# Side-chain changes in a minibinder against the lipoprotein NlpI

The site addressed here on the Bacteroidota lipoprotein NlpI poses a problem of mixed chemistry. Leucines and a tyrosine, which favor burial, lie among acidic and amide side chains, which need water or polar partners. A binder has to cover the first group while accommodating the second.

Target sequence: MRYFFTLFAIVFLLTSCNNKEDRSSKLIRDGIQKLYAAEFEEAMEIFQKSAKLNPKNPEAWFYIGAMYQNKQDFNTAIEYYSKAIDLKNDYADAYYNRGQCWFYLGDRNNSCDDWLLAENYGRENLNELLDKCN

Starting minibinder, 85 residues: MSKKAIYKVIEISLKGAIEAAFFHPDALSDEEVKRLEELKEKAKNEKFTKKDADEFEKLLDKLADKIEPRKFKIWKKNLERLRAM

In silico complex, binder last:
């Protein structure tokens, strides 16, 4: 009886986890649609909802960072891209975008370090950018 | 580029080479695979030298036809970056 109840609780937890991941990912897709419609405030609210629902979703933090980058708040964008990278350490697009933010802040070393990692994690067509890094 | 980032991409290159050797078990001897693992730990600890780069390049060349050409080119370039430090 104790074993059966424990098994039941494990199945419920796994099911709840999958539902949160699905809903968080759906919110990301909804937020992207708002971005394409140029509804930036609404997109931000949706991405923030996705992060609240599943704080371990690296895409949620990535898109929040992208929204701050779009506002030219590069320091805040870097903070959120860094959180996405902490959750997914091979997130090539997050390294690339954080590198762009560093570039606009005039920090050439951090920009080039991030672009180097983006290339090595699979982001293509960075040869010309990285040639200018030495 | 910082030394830390260069050591990191050398580590990534070594992980990829070890993976290629795993899926192609007749490409390198057991001793050569063990050496790749040792070199990876040196890169992780930022103790990877230019002599280590020469050794890794020889092992990497033995894996050349087992590695996607774009990745092979990138990993070779990472060794050039280390030698330029």
């Amino acid at each position: 009886m104790r074993y059966f109840f424990t098994l039941f609780a494990i199945v419920f937890l796994l099911t709840s986890c999958n539902n949160k991941e699905d809903r968080s990912s759906k919110l990301i897709r909804d937020g992207i649609q708002k971005l394409y419609a140029a509804e930036f405030e609404e997109a931000m609210e949706i991405f923030q909802k996705s992060a609240k629902l599943n704080p371990k979703n690296p895409e949620a933090w990535f898109y929040i960072g992208a929204m701050y980058q779009n506002k030219q708040d590069f320091n805040t964008a870097i903070e959120y891209y860094s959180k996405a990278i902490d959750l997914k350490n091979d997130y090539a697009d997050a390294y690339y975008n954080r590198g762009q933010c560093w570039f606009y802040l005039g920090d050439r070393n951090n920009s080039c370090d991030d672009w180097l990692l983006a290339e090595n994690y699979g982001r293509e067509n960075l040869n010309e950018l990285l040639d200018k890094c030495n | 580029m910082s030394k830390k980032a260069i050591y990191k991409v050398i580590e990534i290159s070594l992980k990829g080479a070890i993976e290629a050797a795993f899926f192609h078990p007749d490409a390198l001897s057991d001793e050569e695979v063990k050496r790749l693992e040792e070199l990876k730990e040196k890169a992780k600890n930022e103790k990877f030298t230019k002599k280590d780069a020469d050794e890794f390049e020889k092992l990497l060349d033995k894996l050349a036809d087992k590695i996607e050409p774009r990745k092979f080119k990138i990993w070779k370039k990472n060794l050039e970056r280390l030698r330029a430090m």

All structures and effects described here are computed predictions, without experimental confirmation.

The starting binder meets the target through its N-terminal loop (Met1, Ser2), helix 1 (Ala5, Lys8, Val9, Ile12) and helix 4 (Arg70, Ile74, Lys77, Asn78, Arg81). Each candidate is made from, and compared with, the current lead, meaning the best design so far.

## p.Ser13Gln

After p.Ser13Gln, the predicted affinity for the target is much lower. The binder's Ser13, in helix 1, only grazes target Asn120, and the glutamine candidate cannot be placed reliably on the target. The longer side chain may lack room, but there are no dependable contacts to confirm this. The starting design remains the current lead.

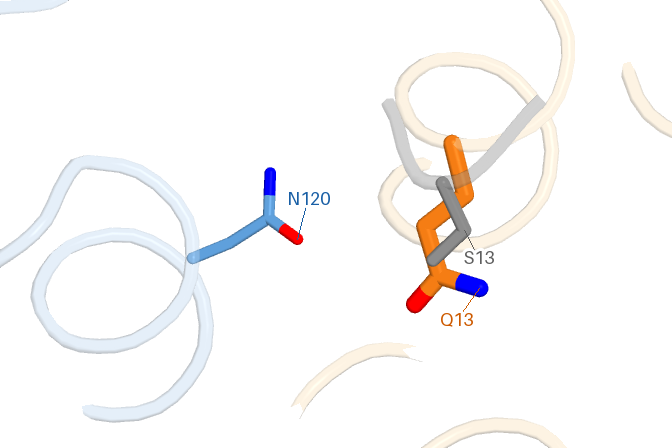
The p.Ser13Gln change near target Asn120, with the old side chain in gray, the new one in orange and the target in blue. Dashes in these pictures mark polar contacts in a single prediction; the text follows the consensus of the predictions, so the two can differ.

## p.Met1Phe

The modelled interface after p.Met1Phe is plausibly more stable. Met1, in the binder's N-terminal loop, rests against target Leu116, Leu130 and Cys133. Phenylalanine keeps these partners and adds Cys112, suggesting that a broad, rigid ring covers this nonpolar patch better than a flexible chain does. This candidate becomes the current lead.

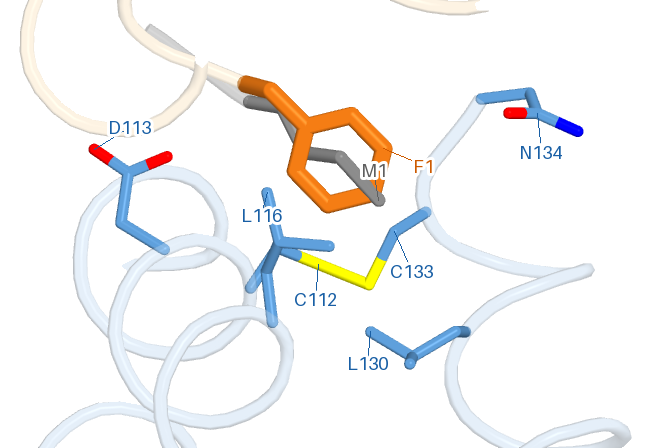
The p.Met1Phe change with target Cys112, Asp113, Leu116, Leu130, Cys133 and Asn134.

## p.Lys8Leu

With p.Lys8Leu, the design is predicted to be a poorer binder than the current lead. Both side chains lie against target Leu117 from helix 1, so the more hydrophobic residue finds no new partner, while binder Ile12 loses its contact with target Asn120. The branched leucine may shift how the helix sits. Lys8 is retained.

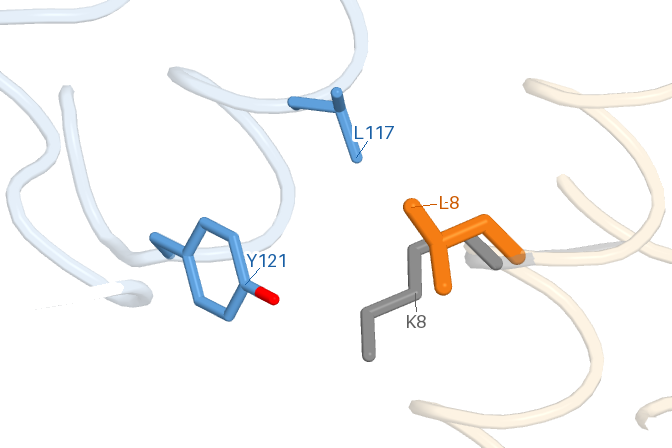
The p.Lys8Leu change with target Leu117 and Tyr121.

## p.Ile12Leu

The expected effect of p.Ile12Leu is that binding gets weaker. Ile12, in binder helix 1, touches both Asn120 and Tyr121 of the target, whereas leucine keeps only Tyr121. A new hydrogen bond from binder Arg70 to the backbone of target Arg123 does not compensate. Because the two residues are isomers, shape probably explains the difference, and the change is dropped.

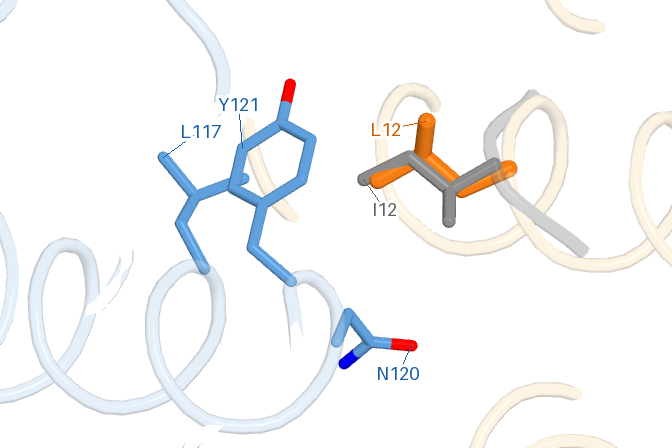
The p.Ile12Leu change with target Leu117, Asn120 and Tyr121.

## p.Ile12Ser

For the p.Ile12Ser candidate, we expect binding to be much weaker than the current lead's. Serine forms a hydrogen bond to target Asn120 but gives up isoleucine's packing against that residue and Tyr121. Binder Arg70 also gains contact with target Gly122, including a hydrogen bond to its backbone. These polar gains appear to be a poor exchange for nonpolar coverage of the tyrosine, and Ile12 stays.

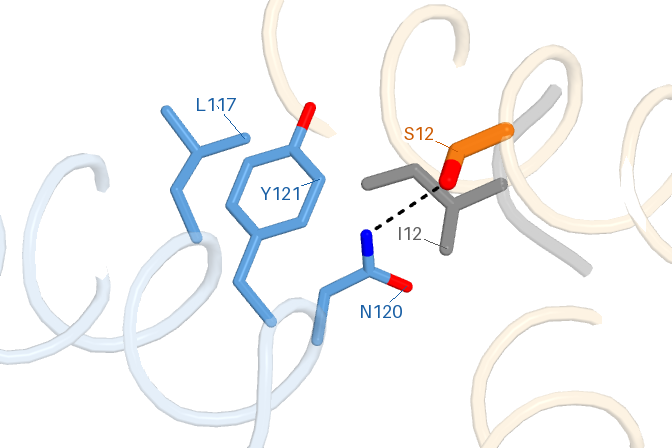
The p.Ile12Ser change with target Leu117, Asn120 and Tyr121.

## p.Ile12Met

The binder bearing p.Ile12Met is predicted to engage the target less tightly than the current lead does. Methionine preserves the contacts with target Asn120 and Tyr121, and binder Arg70 now touches target Gly122, so the contacts do not explain the decline. Taken together, the leucine, serine and methionine results suggest that position 12 needs nonpolar bulk, preferably in the compact, β-branched form of isoleucine, which is kept.

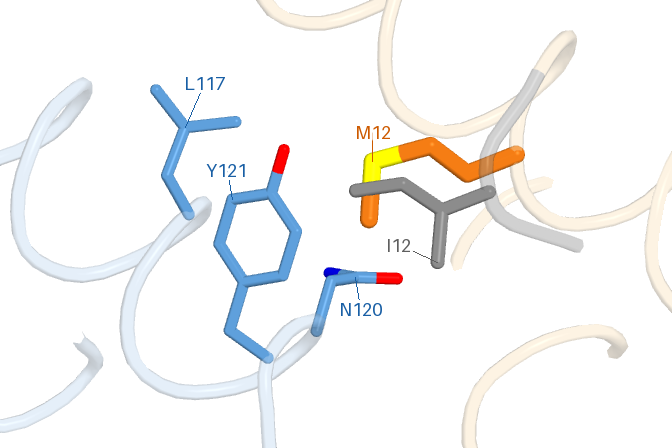
The p.Ile12Met change with target Leu117, Asn120 and Tyr121.

## p.Ile74Ser

After p.Ile74Ser, the computed affinity is much lower. Ile74, in binder helix 4, leans on target Glu119, whereas serine only brushes Glu119 and Asn120. The salt bridge between binder Arg81 and target Glu119 also disappears. Glutamate has a hydrocarbon stem beneath its charge, and isoleucine plausibly covers it in a way that a small polar residue cannot. The change is not carried forward.

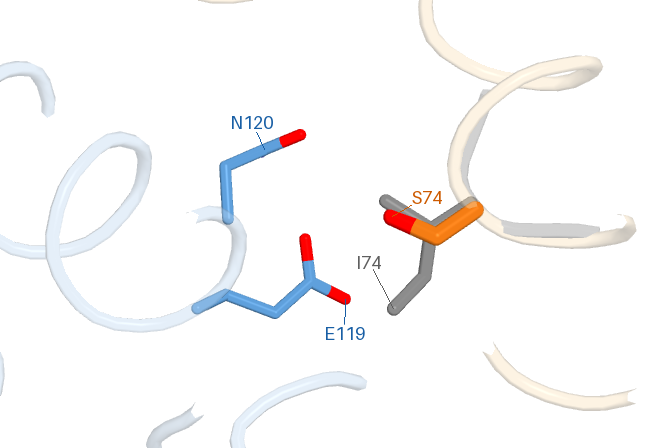
The p.Ile74Ser change with target Glu119 and Asn120.

## p.Ile74Thr

The modelled interface after p.Ile74Thr is plausibly far less stable. Threonine is β-branched like isoleucine and still meets target Glu119, so no lost contact accounts for the result. Its smaller nonpolar surface, or the cost of partly burying a hydroxyl, may be responsible. The current lead is unchanged.

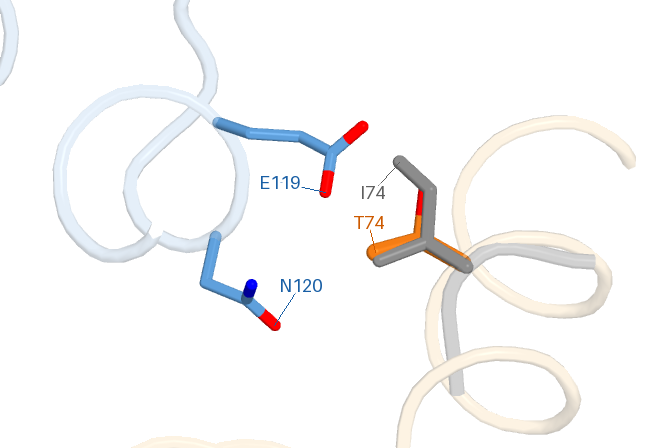
The p.Ile74Thr change with target Glu119 and Asn120.

## p.Ile74His

With p.Ile74His, the design is predicted to be a far poorer binder than the current lead. Whereas isoleucine sits against target Glu119, histidine yields no trustworthy bound arrangement, leaving its contacts unknown. A flat, polar ring is presumably a poor substitute for an aliphatic side chain here. Ile74 is retained.

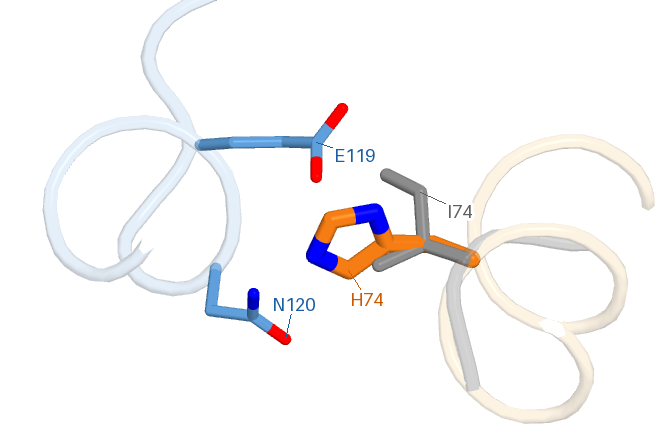
The p.Ile74His candidate laid onto the earlier design's pose, with target Glu119 and Asn120.

## p.Lys77Pro

The expected effect of p.Lys77Pro is that binding gets much weaker. Binder Lys77 forms a salt bridge with target Asp131, and with proline the placement of the binder becomes uncertain. Proline removes both the positive charge and a backbone hydrogen-bond donor in helix 4, so the damage could reflect a distorted helix as well as a lost ion pair. The change is discarded.

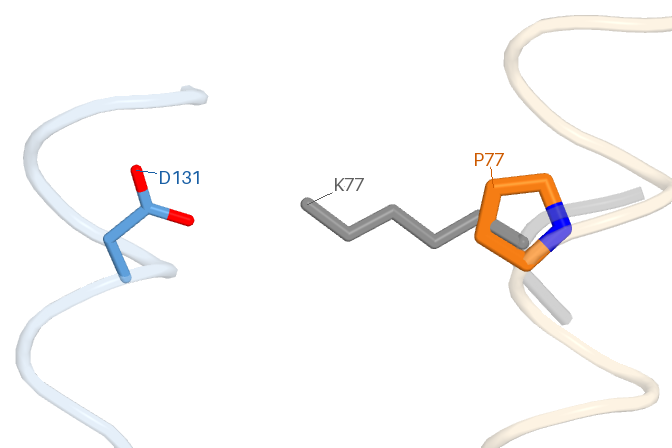
The p.Lys77Pro change with target Asp131.

## p.Ala5Val

For the p.Ala5Val candidate, we expect binding to be stronger than the current lead's. Ala5, in binder helix 1, touches only target Asp113, while valine also reaches Leu117. The modest increase in bulk plausibly fills space beside the leucine, and the gain comes despite loss of the salt bridge from binder Arg81 to target Glu119. The current lead now carries p.Met1Phe/p.Ala5Val.

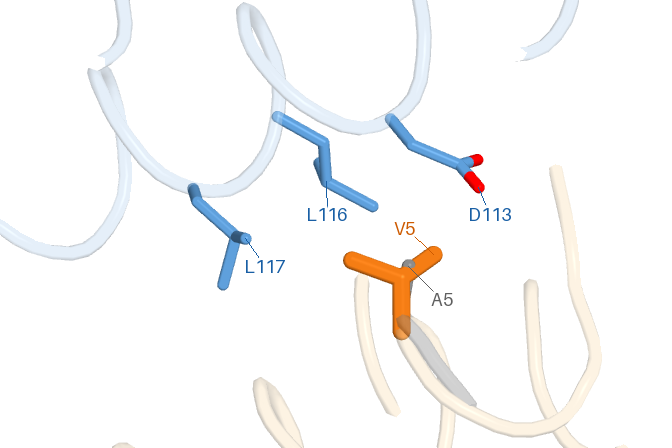
The p.Ala5Val change with target Asp113, Leu116 and Leu117.

## p.Ile74Thr

Now with Val5 present, the binder bearing p.Ile74Thr is predicted to engage the target far less tightly than the current lead does. Threonine again keeps the contact with target Glu119, and binder Arg70 and Arg81 gain salt bridges to target Glu124 and Glu119, respectively. These contacts do not explain the loss, but they suggest that extra ion pairs cannot replace nonpolar bulk at position 74. Isoleucine stays.

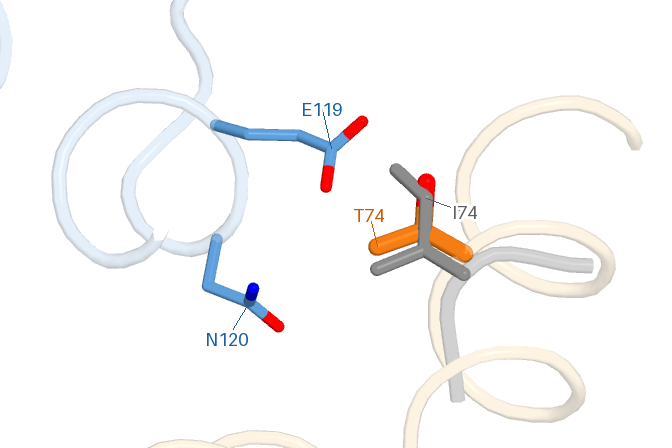
The p.Ile74Thr change beside target Glu119 and Asn120.

## p.Val9Leu

After p.Val9Leu, the predicted affinity is much lower. Either residue contacts target Leu116 and Asn120 from helix 1, but with leucine, binder Lys8 parts from target Leu117 and binder Ile12 from target Asn120. The larger side chain may prop the helix away from the surface. Although binder Arg81 regains its salt bridge with target Glu119, the candidate is set aside.

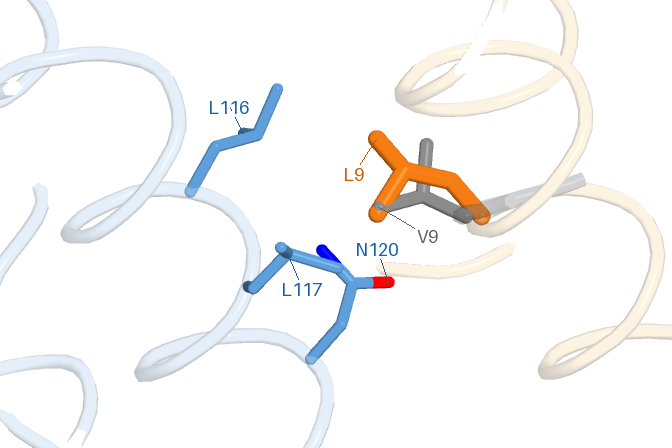
The p.Val9Leu change with target Leu116, Leu117 and Asn120.

## p.Ser2Arg

The modelled interface after p.Ser2Arg is plausibly far less stable. Ser2, in the binder's N-terminal loop, hydrogen-bonds to target Asp113 through both backbone and side chain. Arginine keeps the backbone bond, lies against Asp113, forms a salt bridge with it and hydrogen-bonds to target Asn110. Elsewhere, binder Val5 reaches target Leu116, and binder Lys77 recovers a salt bridge to target Asp131 that is not steady in the current lead.

The added contacts leave the outcome unexplained. One possibility is that serine's short hydrogen bond secures the loop at less cost than ordering a long arginine. Ser2 is kept.

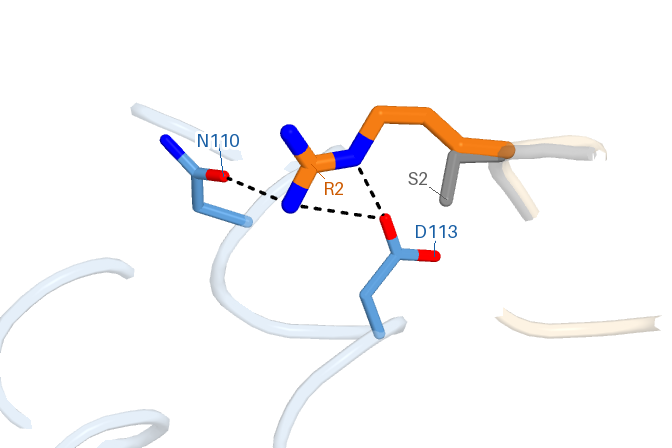
The p.Ser2Arg change with target Asn110 and Asp113.

## p.Phe23Leu

With p.Phe23Leu, the design is predicted to be a better binder than the current lead. Neither residue at this helix 1 position makes lasting contact with the target. Binder Val5 gains target Leu116, and binder Lys77 pairs with target Asp131, but the same gains accompany p.Ser2Arg and so do not guarantee improvement. An indirect effect on the packing of the binder's helices is plausible. The change is carried forward.

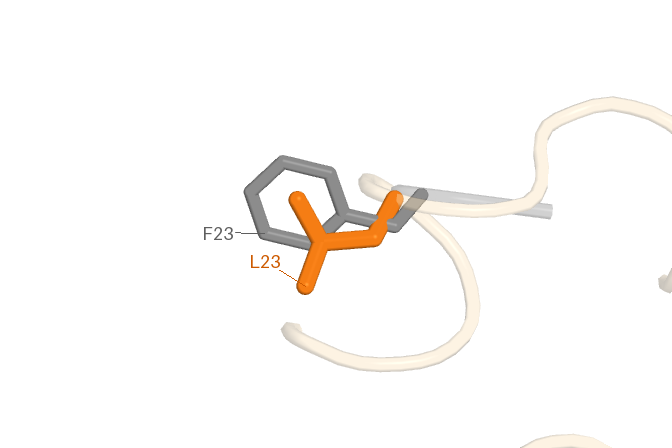
The p.Phe23Leu change, with no target residue close enough to be drawn.

## p.Asn78Asp

The expected effect of p.Asn78Asp is that binding gets much weaker. Asn78, in binder helix 4, hydrogen-bonds to target Asn120. Aspartate also does so, but it places a negative charge near target Glu119. Binder Val5 loses target Leu116 and binder Ile12 loses target Asn120, consistent with repulsion that unsettles the wider interface. Asn78 is retained.

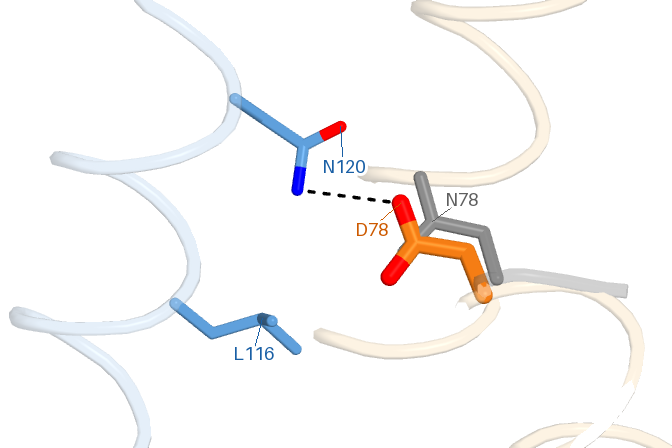
The p.Asn78Asp change with target Leu116 and Asn120.

## The resulting design and the preferences of the site

The best design overall carries p.Met1Phe/p.Ala5Val/p.Phe23Leu. It is predicted to bind far better than the starting design, and its interface is modelled with confidence.

Final sequence: FSKKVIYKVIEISLKGAIEAAFLHPDALSDEEVKRLEELKEKAKNEKFTKKDADEFEKLLDKLADKIEPRKFKIWKKNLERLRAM

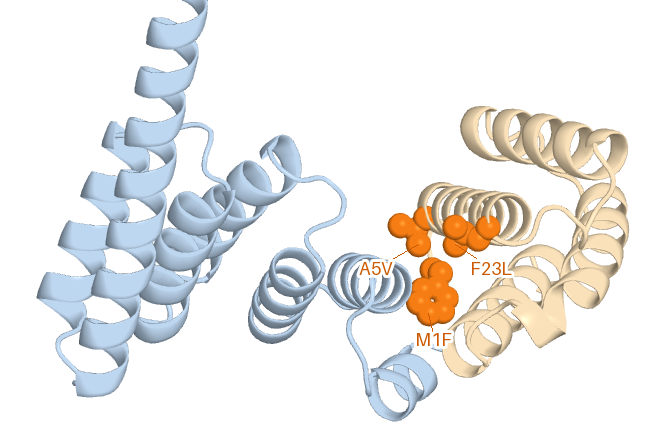
The whole final complex, with the target in pale blue, the binder in pale orange and the side chains of p.Met1Phe/p.Ala5Val/p.Phe23Leu as orange spheres.

The predictions favor closely fitted nonpolar side chains. An aromatic ring at binder position 1 covers target Cys112, Leu116, Leu130 and Cys133. Valines at positions 5 and 9 together cover target Leu116 and Leu117, and isoleucines at positions 12 and 74 meet the stretch from target Glu119 to Tyr121. Away from the interface, leucine is preferred to phenylalanine at binder position 23.

The favored hydrogen-bonding residues are short and neutral, with binder Ser2 facing target Asp113 and binder Asn78 facing target Asn120. Long basic residues complete the interface: binder Lys77 pairs with target Asp131, while Lys8, Arg70 and Arg81 lie against target Leu117, Glu124 and Leu116, respectively.

In the binder, the predictions argue against larger residues at positions 2, 9 and 13, leucine at 8, polar residues at 12 and 74, proline at 77 and a negative charge at 78. Even similar nonpolar residues fall short of Ile12. At this site, side-chain fit appears to matter more than additional hydrogen bonds or salt bridges.